Engineer: The target is a DUF4351 domain-containing protein from Calotrichaceae, with this sequence: MPQHDIHRYFSNILLAPNRREKNDIISTCVKYCVYLRDIPTDNLTPEDEDFMRTMAEIDAWYEAEMNKAELKGELKGELKGKLEGKIESAMTLIRVKFGSDILTPQIVSQLQKLNTKQLDDFLVGIINWQQQEEMSEWLFGNEKV

The starting minibinder is: MNQSLFEIIRFVAFVLHLLMEENGKDYEAIIRLKDKDGKEKVVTITVFKDGTFERDYSEEELEELIREFPLSSIDPDEVEVEIEEL

This is the structural model for those sequences.
């Protein structure tokens, strides 16, 4: 329930027609947060209390998202290590099959853009390609489409 | 009421998240703060469309920043936030 309501306080930010108006609203909200630090609890208006409750919901969201982002970062690290291993294998196969002089920084950069499935397809393809031009056409052939 | 600079950072991070979800884009926020003595600090937060966050400070630096810039020392009229789509 409370997390669904949090978006209503920020609809003005999302609906603002340009970056300047978004930034003005955001800066005003931040100034309000600073301003509230000086108000004694017994002097808070209902609107002040509602804003503070919204800030507490944001705190809860942040803790949940930071835990989720931390887990996603661990998965990204594991995937990155797996990709790096496949890229090293691809570079070794290029070196063995076509020679070290074919392994240019441009080809290395292009290999680093591939996802896991594309790298698996590359590793299968390089087994079968007879000429380095076939590799180059595969690796660079879709960039302009 | 013990509010800290971290509440401002969390608020801005939430706004970046909302913009990212609405538009499917990466967003960066630059928060400019000045204390009552004229000391300035700039904090940068980025949210990426895969849901990860990046910031220009470590957790240890955040704790030090909170101590060096207590919310009570910040001039509200000198607070600026700029958000940019990347």

Analyst: Every structure and binding call here comes from prediction, and none from measurement.

Engineer: What does E7H do? Glu7, in the binder's first helix, sits near a like charge, the target's Asp59.

Analyst: The variant ranks about level with the starting design, which stays the reference. His7 hydrogen-bonds to Asp59, and binder Gln3 gains contact with target Arg37. Replacing a repulsion with a hydrogen bond sounds helpful, but brings no clear benefit here.

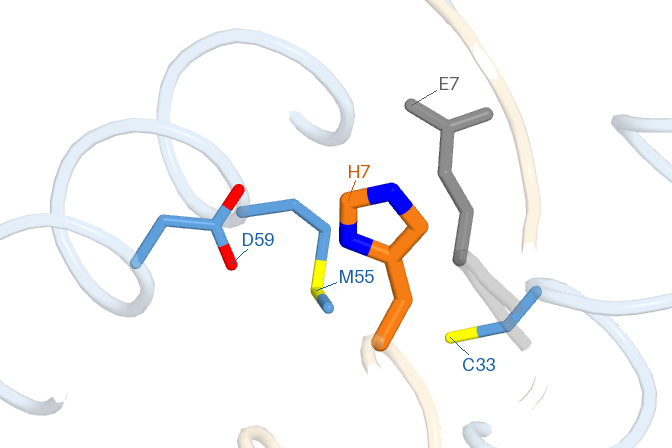
E7H beside target Cys33, Met55 and Asp59, with the old side chain gray, the new one orange and target residues blue. Each close-up shows one of several predicted models, with close polar atoms joined by dashes; the text follows the consensus of the predictions, so the two can differ.

Engineer: How about L19I with I74L? The binder's helical Leu19 rests on target Leu14 and Lys22, while its loop residue Ile74 grazes Val34 and Arg37.

Analyst: Predicted binding is essentially unchanged. Ile19 only brushes target Ile13, Leu14 and Lys22, and Leu74 skims Val34. Both swaps preserve size and hydrophobicity, which may explain the tolerance.

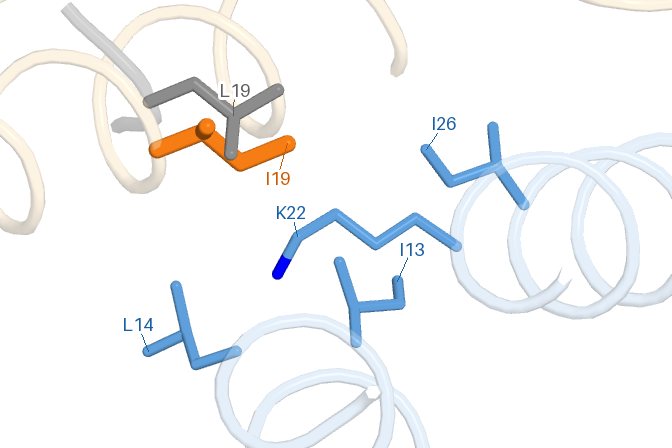
L19I with target Ile13, Leu14, Lys22 and Ile26.

Engineer: And K36Y? Lys36 lies in a binder loop, with no lasting target contact.

Analyst: It ranks much the same. Tyr36 just reaches the target's Arg37, probably too lightly for the ring to contribute.

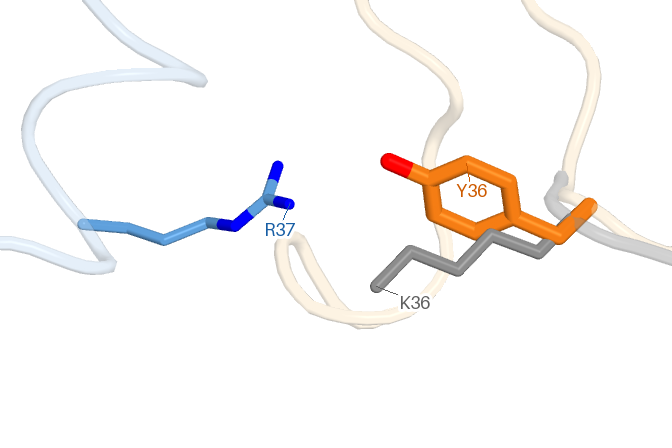
K36Y near target Arg37.

Engineer: Ala13, in the binder's first helix, lies against target Tyr62. What happens with A13V?

Analyst: The ranking holds steady. Val13 touches both Trp61 and Tyr62 on the target, and binder Glu22 picks up target Leu14. However, binder Val15 and Leu18 lose target Phe10, and binder Phe53 loses Trp61, so the gains and losses may cancel.

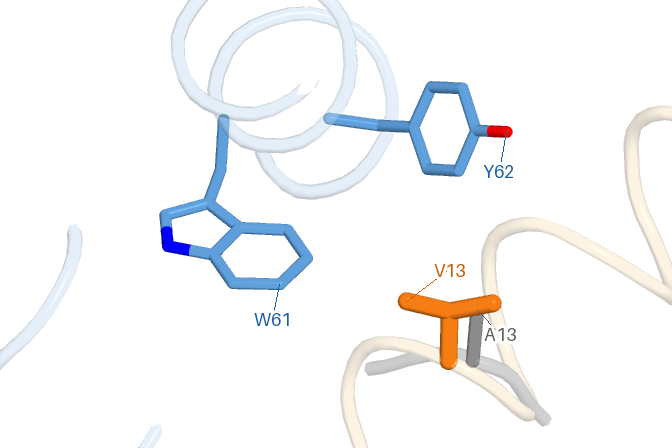
A13V with target Trp61 and Tyr62.

Engineer: What about P76Q, where the binder's loop proline sits on target Val34?

Analyst: It is expected to be a comparable binder. Gln76 keeps Val34 and also reaches target Lys31, suggesting that this contact does not need proline's rigid ring.

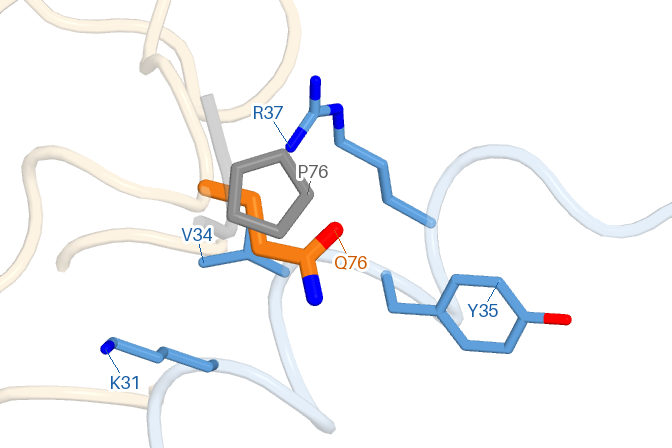
P76Q among target Lys31, Val34, Tyr35 and Arg37.

Engineer: Suppose F6Q is paired with E82I. The binder's helical Phe6 leans on target Tyr62, and Glu82, in its fourth strand, grazes Asn23.

Analyst: The pair leaves the ranking about where it is. Gln6 makes no stable contact, Ile82 still only grazes Asn23, and binder Phe53 shifts from target Trp61 to Glu70. The aromatic contact at position 6 looks dispensable, at least in this combination.

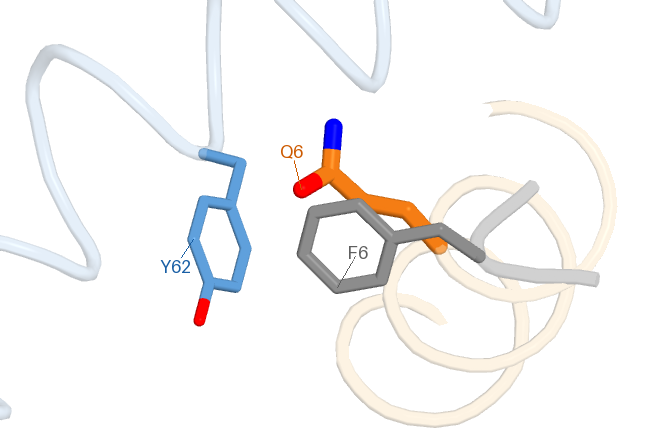
F6Q beside target Tyr62.

Engineer: Does S72A matter? The binder's Ser72 is a loop residue in faint contact with target Arg37.

Analyst: There is no real change in predicted binding. Ala72 touches Arg37 just as faintly, so the hydroxyl probably does little for the interface.

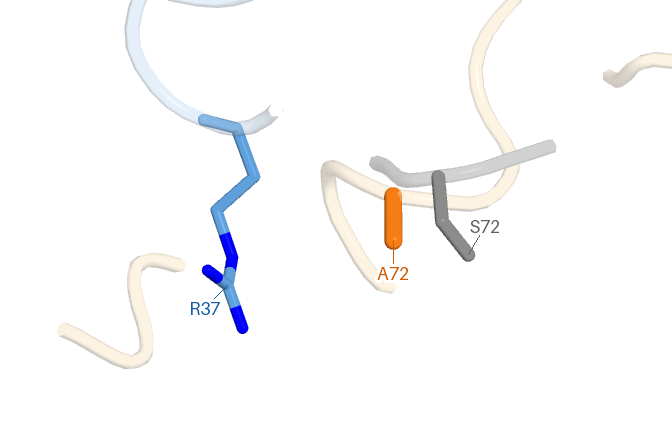
S72A near target Arg37.

Engineer: How do A13L and H17N fare together? Along the binder's first helix, Ala13 meets target Tyr62 and His17 meets Trp61.

Analyst: This variant ranks alongside the reference, which is still the starting design. Leu13 spans both target rings, Asn17 stays on Trp61, and binder Glu22 gains target Leu14. As with valine, extra bulk at position 13 seems to fit without an evident reward.

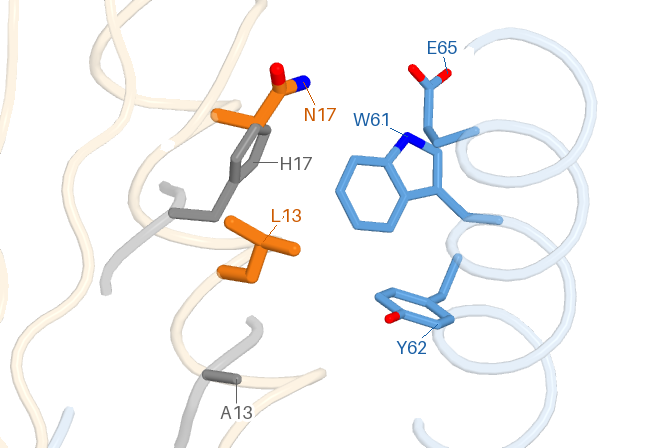
A13L and H17N with target Trp61, Tyr62 and Glu65.

Engineer: What of V81Y? Val81, in the binder's fourth strand, rests on target Ile26 and makes a backbone hydrogen bond to Ser27.

Analyst: It is predicted to bind more weakly, so the swap is dropped. Tyr81 lies against Ile26 and Ser27, and its backbone bond moves to target Asn23. Binder Val79 loses target Val30, binder Val15 loses Phe10, and binder Glu7 is no longer near Asp59. The large ring probably displaces a strand that valine lets sit close to the target helix.

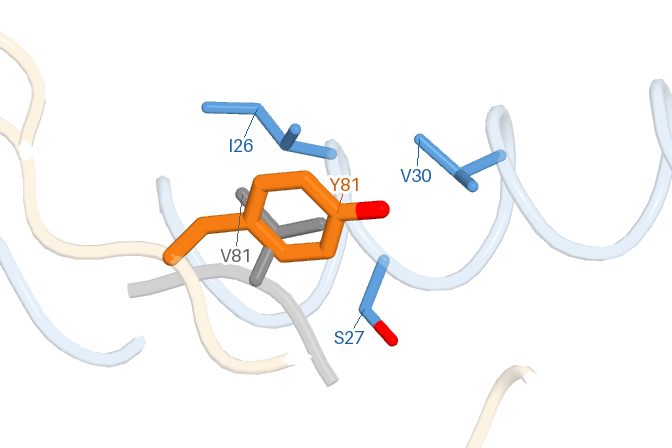
V81Y with target Ile26, Ser27 and Val30.

Engineer: Consider R10E with E82N. The binder's helical Arg10 lies on target Asp59 and Tyr62 and forms a salt bridge with Asp59, while Glu82 brushes Asn23.

Analyst: Despite the charge reversal, the variant ranks about the same. Glu10 still lies on Asp59 and Tyr62, now with a like charge beside it, while binder Glu7 is no longer close to Asp59. Asn82 remains marginal. In this pairing, the salt bridge appears not to be essential.

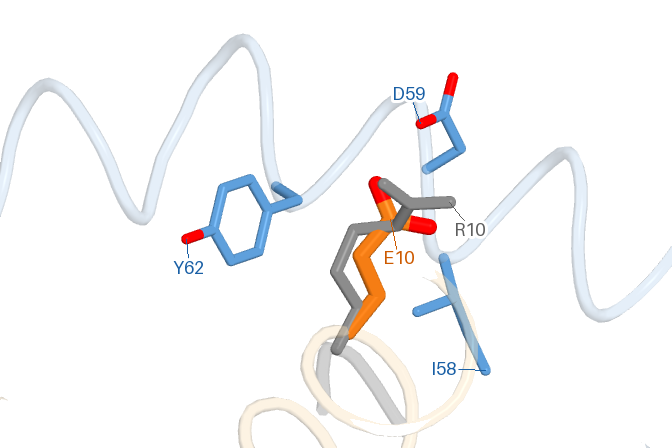
R10E with target Ile58, Asp59 and Tyr62.

Engineer: And R10M alone, replacing that same arginine on target Asp59 and Tyr62?

Analyst: That ranks lower and is set aside. The prediction cannot place the binder with confidence, so there are no new contacts to interpret. Since glutamate is tolerated, albeit alongside another swap, the lost salt bridge is an incomplete explanation. The site may prefer a polar side chain.

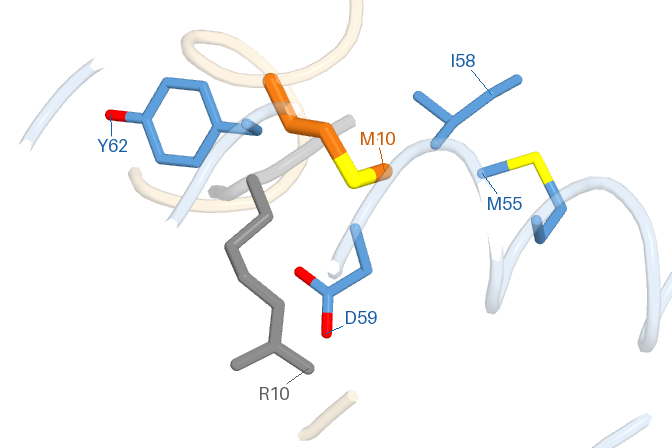
R10M with target Met55, Ile58, Asp59 and Tyr62.

Engineer: What does F11L do? Phe11, in the binder's first helix, sits among target Phe10, Cys29, Val30 and Met55.

Analyst: The variant is predicted to bind more tightly and becomes the reference. Leu11 keeps the same partners, and binder Glu22 gains target Leu14. A smaller, more flexible hydrophobic side chain may fit this pocket with less crowding, letting the helix settle.

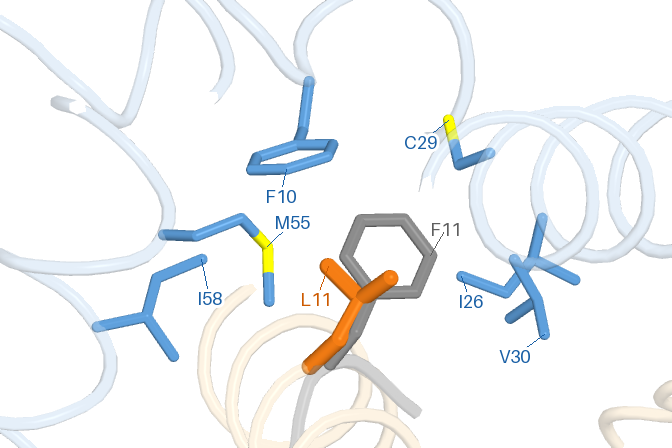
F11L among target Phe10, Ile26, Cys29, Val30, Met55 and Ile58.

Engineer: One helical turn along, binder Val15 touches target Phe10, Ile13 and Ile26. How does V15F compare?

Analyst: It is on a par with the new reference and is not kept. Phe15 adds target Ile25 and Cys29, but binder Leu19 loses target Leu14, and binder Val81 loses Val30. The ring seems to find room at its neighbors' expense.

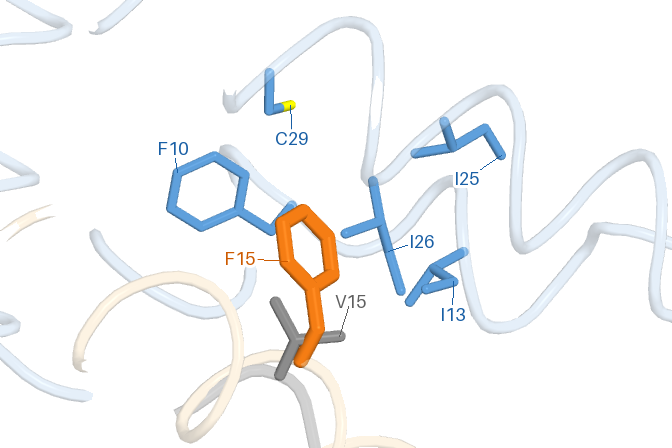
V15F with target Phe10, Ile13, Ile25, Ile26 and Cys29.

Engineer: And F14M? On the same binder helix, Phe14 nestles against target Ile6, Phe10, Ile58 and Trp61.

Analyst: This is expected to be a much weaker binder, so phenylalanine stays. Met14 keeps Ile6, Ile58 and Trp61 but loses Phe10, and binder Glu22 loses target Leu14. A broad, flat ring probably fills this partly aromatic pocket in a way that a slender chain cannot.

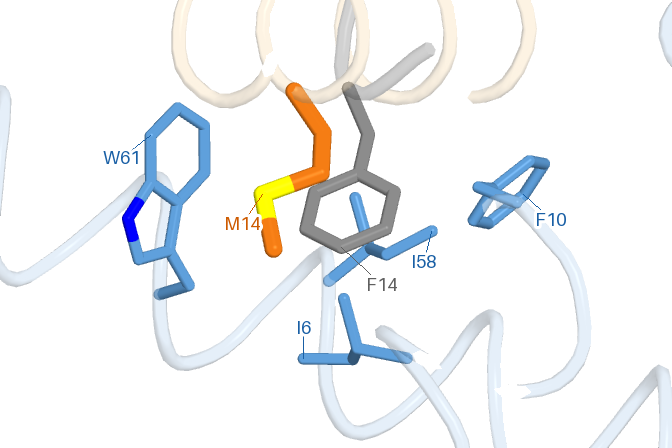
F14M with target Ile6, Phe10, Ile58 and Trp61.

Engineer: What about M1S with E7Y? In the current reference, Met1 at the binder's tip brushes target Arg37, and Glu7 only skims Met55.

Analyst: Together they rank higher, and both carry forward into the new reference. Ser1 has no persistent contact, Tyr7 settles against Met55, and binder Phe6 leaves target Tyr62. Tyrosine may cover the hydrophobic methionine better than glutamate or histidine does, but neither swap appears alone, so the credit cannot be divided.

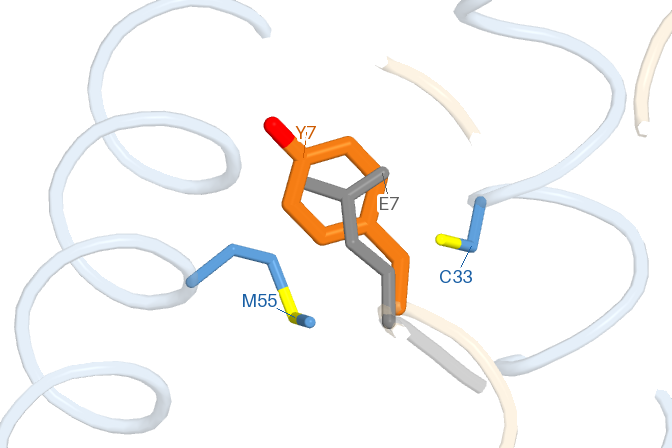
E7Y with target Cys33 and Met55.

Engineer: How does I83V fare? Ile83, in the binder's fourth strand, touches target Ile26 and hydrogen-bonds to Asn23 through its backbone.

Analyst: Predicted binding is tighter, making this variant the reference. Val83 preserves both interactions. Elsewhere, binder Leu11 gains target Cys33, and binder Lys36 is no longer near the like charge of target Arg37. Trimming one carbon may let the binder seat better, though the local contacts do not show why.

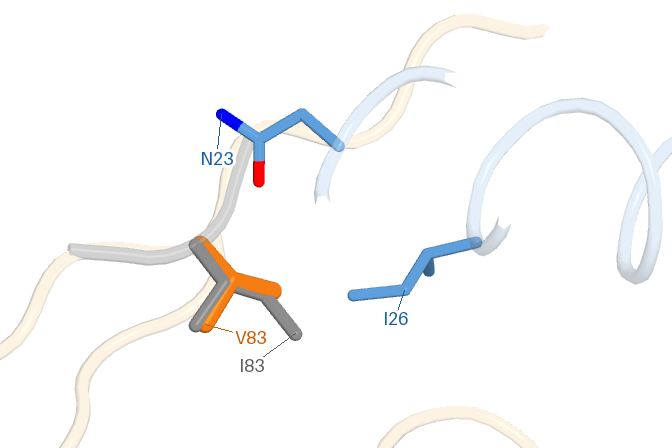
I83V with target Asn23 and Ile26.

Engineer: What happens with R55V? Arg55, in the binder's third strand, makes only glancing contact with target Tyr62 and Met66.

Analyst: The variant ranks far lower, and arginine stays. Val55 has no consistent target contact, and binder Leu11 loses target Cys33. Meanwhile binder Phe14 gains target Ile6, binder Phe53 gains Tyr62, and binder Val81 gains Ser27. These shifts do not explain so large a drop. Arginine might support the binder's own fold or complement the acidic target surface nearby.

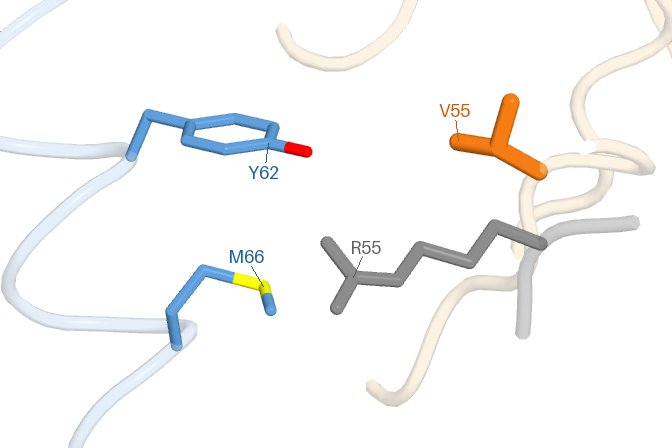
R55V near target Tyr62 and Met66.

Engineer: And Q3L? Gln3, in the binder's opening loop, has no regular partner on the target.

Analyst: It is expected to bind about as well as the reference and is not kept. Leu3 reaches target Cys33, Leu36 and Met52, a chemically suitable patch. Holding a loose end in place may cost as much as those contacts return.

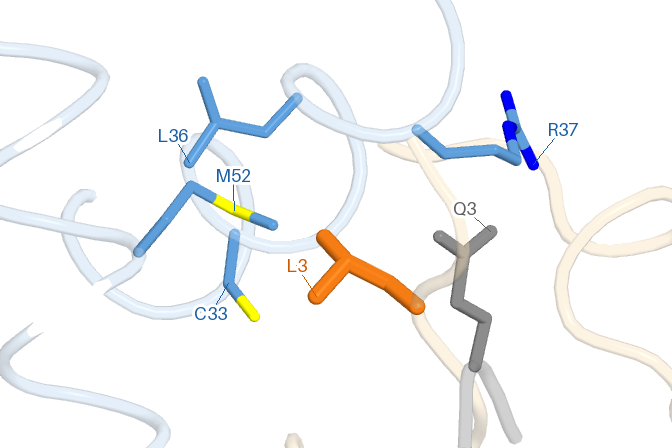
Q3L with target Cys33, Leu36, Arg37 and Met52.

Engineer: What does P76A do to the binder loop where proline rests on target Val34?

Analyst: The ranking hardly moves, and the reference stands. Ala76 touches Val34 and also target Tyr35. Together with the glutamine variant, this suggests a permissive position.

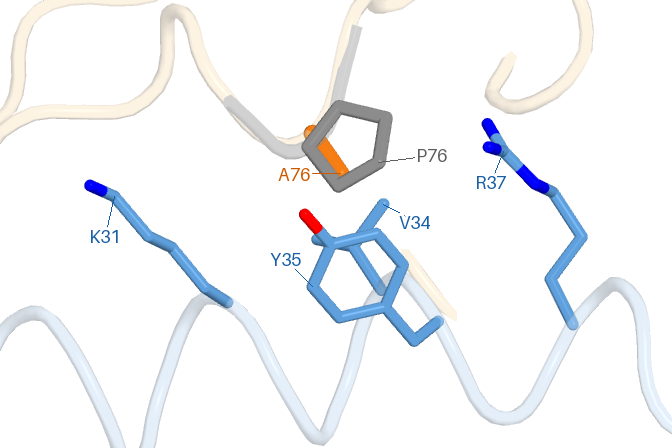
P76A among target Lys31, Val34, Tyr35 and Arg37.

Engineer: Which design comes out best overall?

Analyst: The one carrying M1S, E7Y, F11L and I83V. It ranks far higher than the start, and its interface is predicted with confidence. Its sequence is: SNQSLFYIIRLVAFVLHLLMEENGKDYEAIIRLKDKDGKEKVVTITVFKDGTFERDYSEEELEELIREFPLSSIDPDEVEVEVEEL

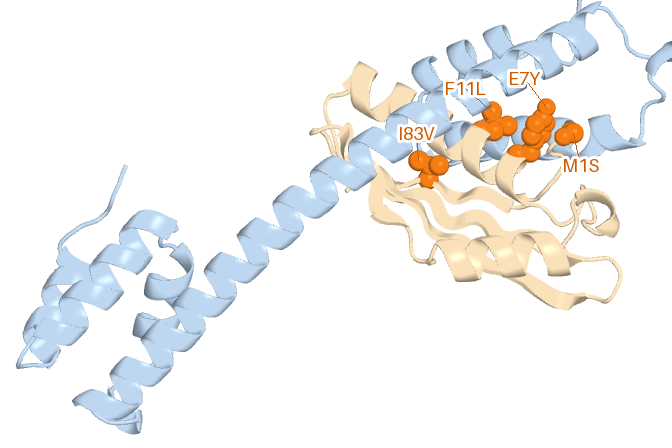
The whole final complex, with the target pale blue, the binder pale orange and the side chains that differ from the start as orange spheres.

Engineer: So what does this target want from a binder?

Analyst: The predictions favor a helix whose hydrophobic side chains closely match the target's helical surface. At binder position 14 they favor phenylalanine, against target Phe10, Ile58 and Trp61. At position 11 they favor leucine, among target Phe10, Cys29, Val30, Cys33 and Met55. Binder Ile8, Val15, Leu18 and Leu19 extend that face. Tyr7 covers target Cys33 and Met55, though its benefit is seen only together with Ser1.

Along the binder's fourth strand, compact valines at 81 and 83 are preferred. They rest on target Ile26 while the backbone hydrogen-bonds to Ser27 and Asn23. Binder Leu71 and Ile74 add backbone bonds to target Arg37. The predictions also favor retaining binder Arg55, and a charged residue at position 10, where arginine pairs with target Asp59 and Glu63 in the final model.

The swaps to avoid are methionine at binder position 10 or 14, tyrosine at 81 and valine at 55. Added contacts at 3, 13, 15 and 76 bring no clear predicted gain, so a good fit appears to matter more than touching more of the target.